Shaping a Minibinder for a Bacterial NIPSNAP Protein

Our target is a bacterial NIPSNAP domain-containing protein, or possibly one domain of it.

Here is the target sequence: MSIVELRQYTLRPGARETLIGLFEREFVVGQHAVGITVGGRFRDLDDPDRFVWLRAFPDMAHRRRALEAFYTGPVWRKYRDAANATMVDSDDVLLLRGPCFDAEPGTREVVATICRPSDAAAFDAYAARHLRSGHALHRTEHAANDYPLLPVRTGQDVRVWFGPAEPPPWPIQRLRLEPVTT

And here is the starting minibinder: VLVLRPTRFDEFARRFLEERGFRLLDDDRFVHPDVDVDLEDGEHELRTPQGVFRVDARRRDGEIDVDLDYPI

Here is the predicted structure of the unmutated complex.
Amino acid sequence: MSIVELRQYTLRPGARETLIGLFEREFVVGQHAVGITVGGRFRDLDDPDRFVWLRAFPDMAHRRRALEAFYTGPVWRKYRDAANATMVDSDDVLLLRGPCFDAEPGTREVVATICRPSDAAAFDAYAARHLRSGHALHRTEHAANDYPLLPVRTGQDVRVWFGPAEPPPWPIQRLRLEPVTT
Amino acid sequence: VLVLRPTRFDEFARRFLEERGFRLLDDDRFVHPDVDVDLEDGEHELRTPQGVFRVDARRRDGEIDVDLDYPI
């Protein structure tokens, strides 16, 4: 179990592939170099301007140090202007506890489900019946964001998983995701 | 009062600065009424009541030009 960010970018129209190319070429390796695990990277199949991705850290203290190292480091300094030129909004971030998810090789589509249960115990019963280890279940990390240069969504208590399952009885958001090709 | 001119003049920069308490003063300058710092040349972390961000500042002809450092 690690700290995970589920990050959803809105890009300028026509700029998503530019951001993906830069990200895959420079930011994946650059983040790995400072101890960040980069998980799945996805196109949103229902919104051509949305890019969805995960990164993971061992705990909150490692997250703060790794983010500081990356965003003051040479890769970010070199490419920040190019990345920011593609961007409309990068603040849609869920701070979670869970595994660093990536789709299996050859996967063409995966569905991410973001659920807001009204009752944690009722959710645990649902999950025991309908979710398996392959769903990579996440829950909100409630610790304060100790790296405020990167905002996260607050005031929510969510559950996130990947892959199909019986619909839960609580409100959900579904993301239909296509893994990026490396 | 802090007045700065971002080197990037697009909708992203405008939204970014407005979300952090700046308002457009004229065509290309932004003002924060409640931040009172002297920005020398170089990198700074600016804290506002509405948020925190980094800039690379360059003073020129009485103006403060900034490159916004916006982590994503």

Every structure you will hear about is modelled, and every effect on binding is a computed judgment of the interface, not a measurement.

We begin with P71F. The binder's Pro71 sits in the loop at the end of the chain, resting against the target's Tyr71 and Leu150. Predicted affinity for the target improves, so this variant becomes the running best. Phenylalanine keeps both neighbours and also reaches the target's Tyr147 and Leu149, although a few contacts elsewhere come and go. The likely benefit is reach: a longer side chain covers more of this aromatic and aliphatic patch than proline can.

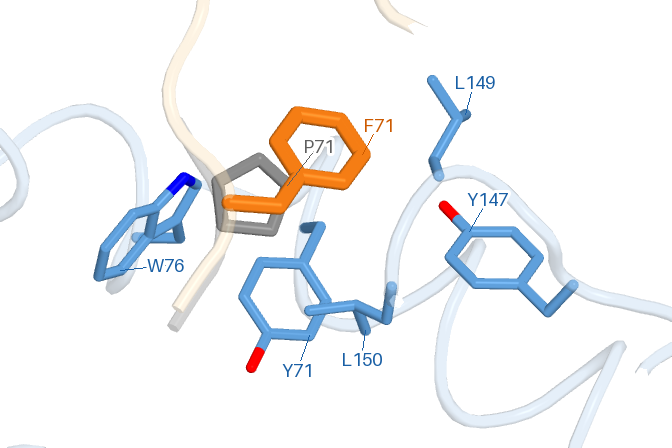
P71F, with the old side chain in gray, the new one in orange, and the target's Tyr71, Trp76, Tyr147, Leu149 and Leu150 in blue. The close-ups each come from a single predicted structure, whose polar contacts are dashed; a bond that most other predictions lack is treated as absent in the text.

Next is E11D, in the binder's first helix, where Glu11 lies against the target's Val88. In predicted binding, the advantage goes to the running best. The variant cannot be placed on the target with confidence. Aspartate keeps the charge but is one carbon shorter, so perhaps glutamate's nonpolar stem is what suits the valine.

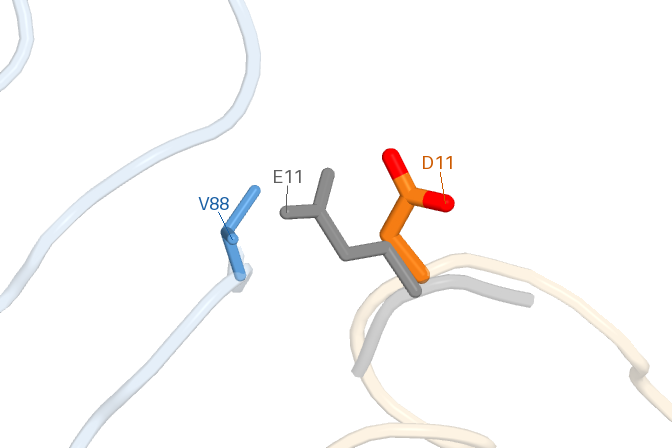
E11D beside the target's Val88.

Now take F53H. Phe53, in the binder's fifth strand, only grazes the target's Leu149. If we made this change, binding would probably be badly compromised. No reliable bound arrangement emerges, and so faint a contact hardly explains that. The phenylalanine may support the binder's own fold, a job the more polar histidine could do poorly.

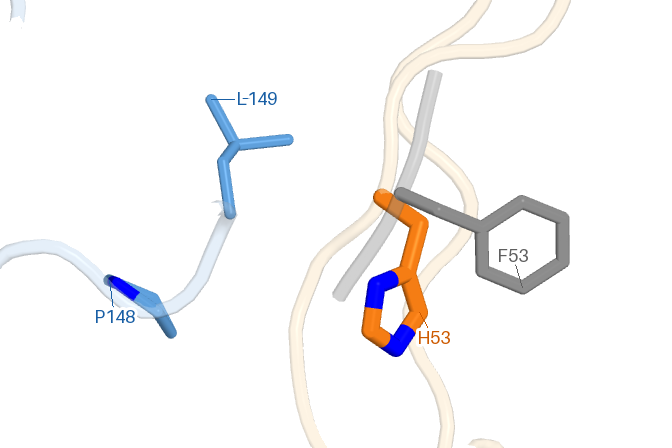
F53H laid onto the earlier design's pose, with the target's Pro148 and Leu149.

One position back comes V52T. The binder's Val52 nestles against the target's Pro148 and Leu149. Predicted affinity falls sharply, and again the model cannot settle on a complex. Threonine has nearly the shape of valine, with a hydroxyl in place of a methyl group, which suggests that this oily spot is intolerant of a polar group.

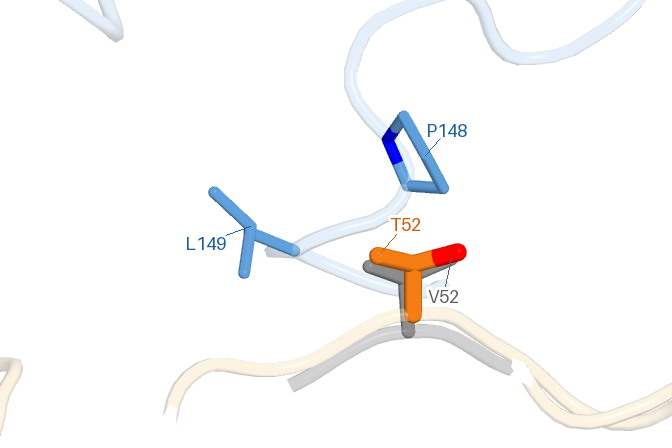
V52T laid onto the earlier design's pose, with the target's Pro148 and Leu149.

With D10E we move to a binder loop, where Asp10 forms a salt bridge with the target's Arg12. The running best comes out far ahead in predicted binding. The variant's placement is too uncertain to read contacts from. Since the charge is unchanged, the extra carbon may disturb either the pairing or the shape of the loop.

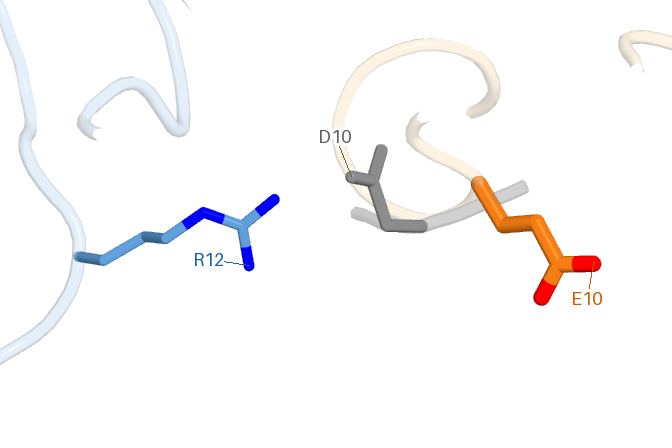
D10E laid onto the earlier design's pose, with the target's Arg12.

Back in the first helix we have E19H. The binder's Glu19 lies against the target's Asp91, acid beside acid. With this change, binding would probably be greatly improved, and the variant takes over as the running best. Histidine still touches Asp91, and the binder's Arg15 gains a salt bridge with the target's Asp89, while the binder's Arg8 and Phe12 each give up a contact. I infer that it helps to trade a repelling charge for a polar ring that can donate hydrogen bonds to this acidic loop.

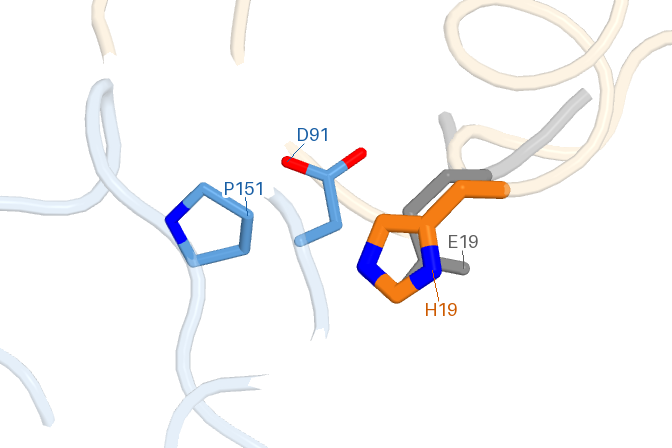
E19H with the target's Asp91 and Pro151.

Consider Y70K, in the binder's terminal loop, where Tyr70 leans on the target's Asn84. Predicted affinity is about maintained, and we keep the tyrosine. Lysine leans on the same asparagine and adds a backbone hydrogen bond to it. Its long, flexible stem can apparently stand in for the ring.

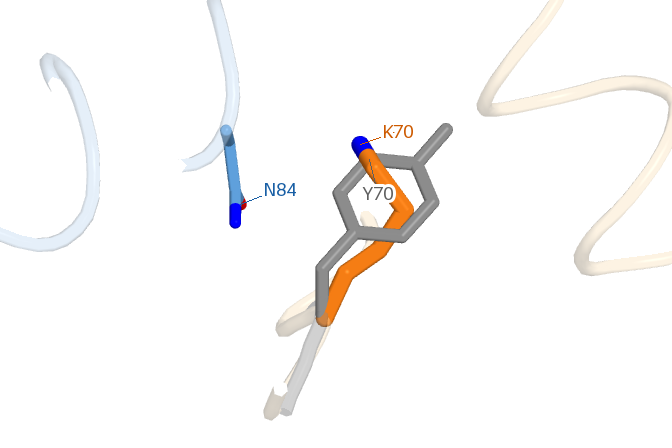
Y70K beside the target's Asn84.

I72E changes the binder's last residue. The backbone of Ile72 hydrogen-bonds to the target's Arg7, Tyr9 and Tyr71, and the residue is cradled by the target's Tyr9, Trp76, Ala83, Met87 and Ser90. Here the running best has a large predicted advantage. The glutamate variant finds no convincing position on the target, most likely because burying a charge in this largely hydrophobic pocket is costly.

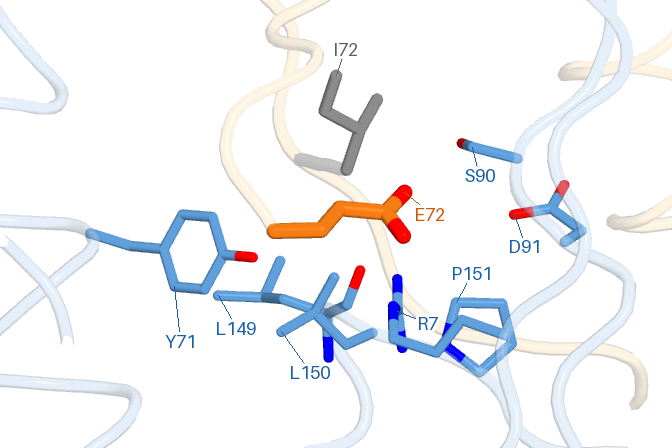
I72E laid onto the earlier design's pose, with the target's Arg7, Tyr71, Ser90, Asp91, Leu149, Leu150 and Pro151.

We return to the binder's Tyr70, and its contact with the target's Asn84, for Y70W. Were this change made, binding would probably suffer greatly. Yet tryptophan makes the same contacts with Asn84 that lysine does, and the binder's Arg20 now touches the target's Pro151. The contacts do not explain the loss, though the bulky double ring may be awkward to accommodate.

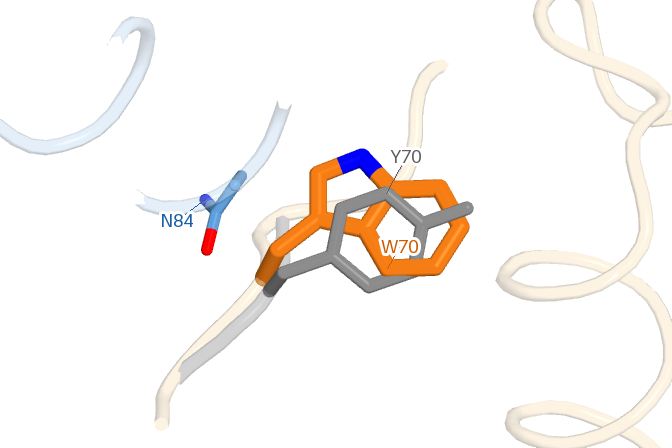
Y70W beside the target's Asn84.

Then comes H19I, replacing the binder's histidine that rests on the target's Asp91. Predicted affinity drops steeply. Isoleucine still touches Asp91, and the binder's Arg20 again meets the target's Pro151. Isoleucine has no negative charge either, so avoiding repulsion seems to be only part of the story. A purely hydrocarbon side chain offers the aspartate no hydrogen bond.

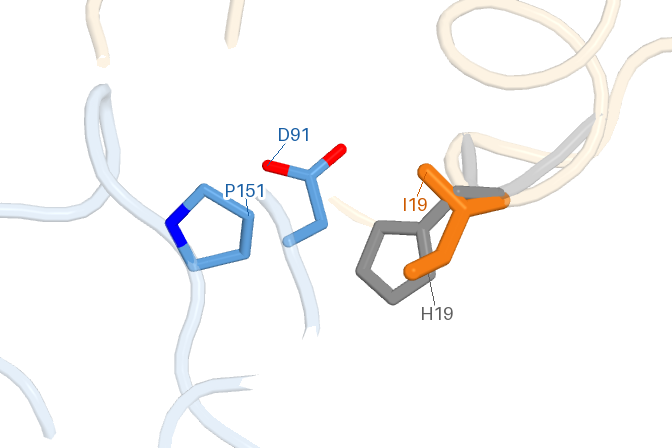
H19I with the target's Asp91 and Pro151.

L25E takes us to the binder's second strand, where Leu25 has no lasting contact with the target. In predicted binding, the advantage goes to the variant, which becomes the running best. The glutamate makes no lasting contact either, so the interface gives us no explanation. An indirect effect through the binder's own surface or fold is possible.

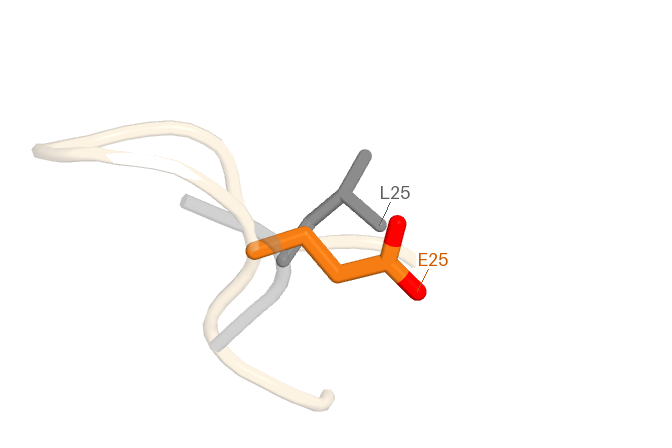
L25E, with no target residue close enough to be drawn.

Y70T puts a small, branched side chain where the binder's Tyr70 meets the target's Asn84. With this change, binding would probably be compromised. Threonine hydrogen-bonds to Asn84 through both backbone and side chain but no longer packs against it. The binder's Arg20 reaches the target's Pro151, and the backbone of the binder's Phe71 bonds to the target's Ser90. Extra hydrogen bonds are evidently no guarantee. This position may prefer a side chain long enough to lie along the asparagine, without tryptophan's bulk.

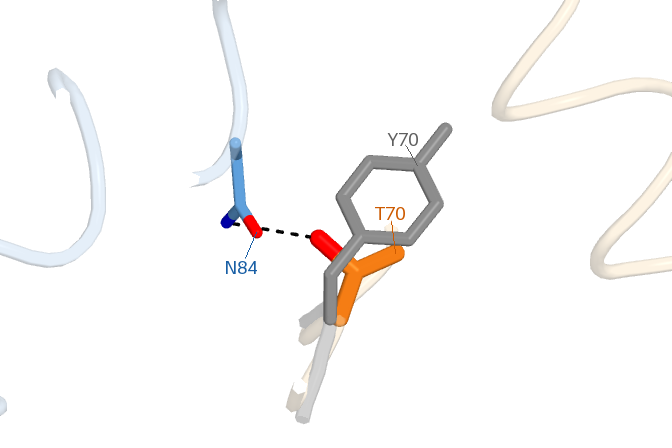
Y70T beside the target's Asn84.

In the binder's fifth strand, R54S shortens an arginine that lies across the target's Leu149. Predicted affinity stays about the same, and we retain Arg54. Serine only brushes the leucine, and the binder's Val52 loses its contact with it too. That suggests the packing of this strand on Leu149 is fairly dispensable.

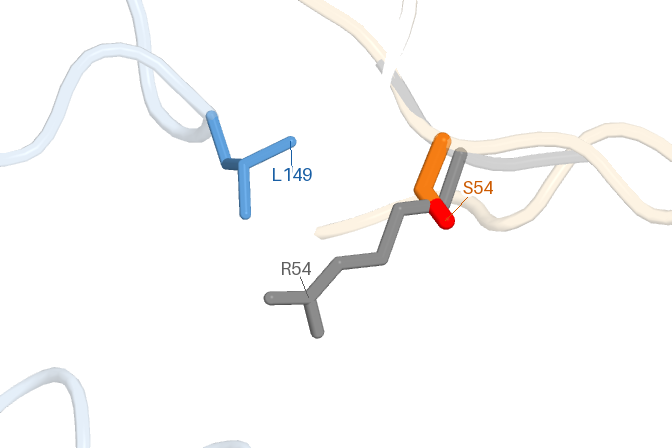
R54S beside the target's Leu149.

Now F71E. The binder's Phe71 is in contact with the target's Tyr71, Tyr147, Leu149 and Leu150. Against the running best, predicted binding is roughly a tie, and phenylalanine stays. Glutamate reaches the same neighbours and adds a hydrogen bond to Tyr147. So an aromatic ring appears optional here: reach may be what counts, with the new bond perhaps offsetting the cost of a charge.

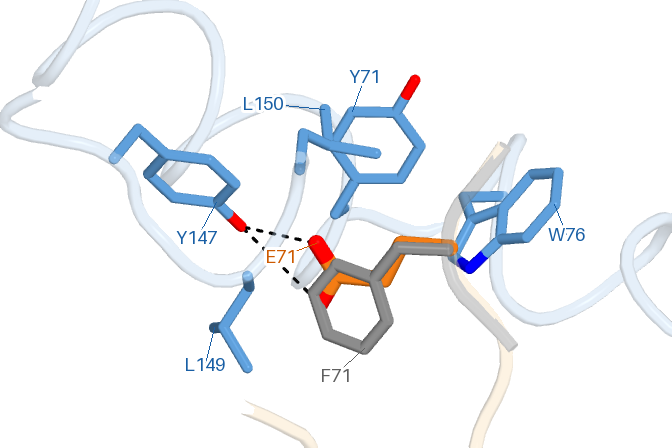
F71E with the target's Tyr71, Trp76, Tyr147, Leu149 and Leu150.

In E45D, the binder's Glu45, on the fourth strand, starts out just skimming the target's Leu149. If this change were made, binding would probably be essentially untouched, so we leave the glutamate. Aspartate skims the same leucine, and at such a marginal contact one carbon seems to matter little.

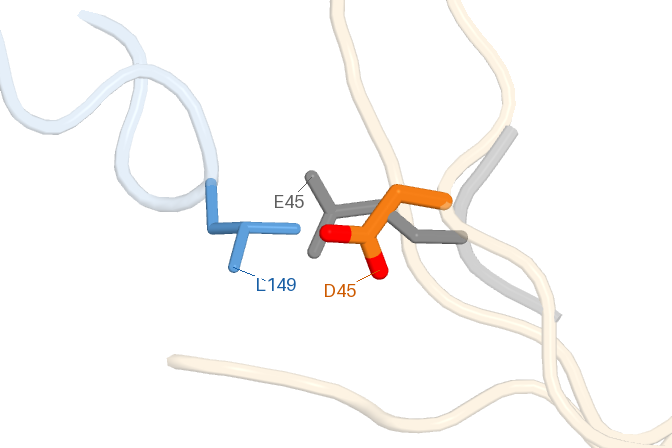
E45D beside the target's Leu149.

The overall best design carries P71F, E19H and L25E, and its predicted binding is far better than that of our starting point.

Here is its sequence: VLVLRPTRFDEFARRFLEHRGFRLEDDDRFVHPDVDVDLEDGEHELRTPQGVFRVDARRRDGEIDVDLDYFI

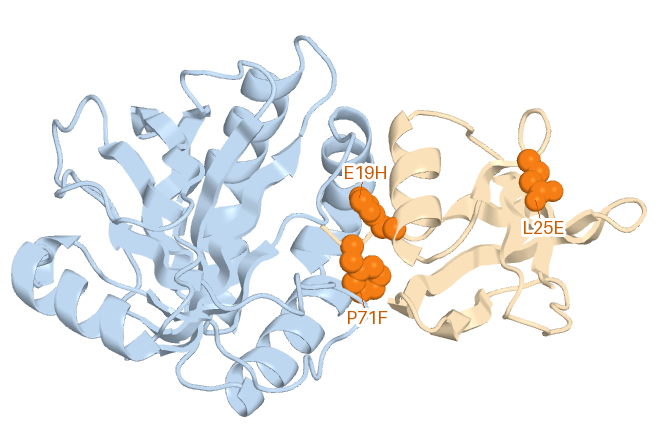
The whole final complex, with the target in pale blue, the binder in pale orange, and the side chains that differ from the start as orange spheres.

So what does this target want from a binder? The final interface is modelled with confidence, and the predictions favor a hydrophobic anchor at the binder's end. Ile72 fills the pocket around the target's Tyr9, Trp76 and Met87, with its backbone hydrogen-bonded in place. Position 71 does best with a side chain that reaches the target's Tyr147 and Leu149, as phenylalanine and glutamate both do. Position 70 takes tyrosine or lysine against the target's Asn84, while the binder's Asp69 pairs with the target's Arg80.

Along the first helix, the predictions favor hydrogen-bond donors and positive charge facing the target's acidic loop. In the final model, the binder's His19 hydrogen-bonds to the target's Asp89 and touches Asp91, and the binder's Arg15 and Arg20 form salt bridges with those two aspartates, respectively. The binder's Glu11 and Phe12 cover the target's Val88, and the binder's Val52 supplies a nonpolar contact with the target's Pro148 and Leu149. Binder positions 45 and 54 look forgiving, and glutamate is favored at 25 for reasons the contacts do not reveal.

On the binder, the predictions advise against a charge like glutamate's at 72, an acidic or purely oily residue at 19, tryptophan or threonine at 70, and more polar replacements for Val52 or Phe53. They also favor leaving Asp10 and Glu11 as they are, since even a one-carbon difference there is expected to weaken binding.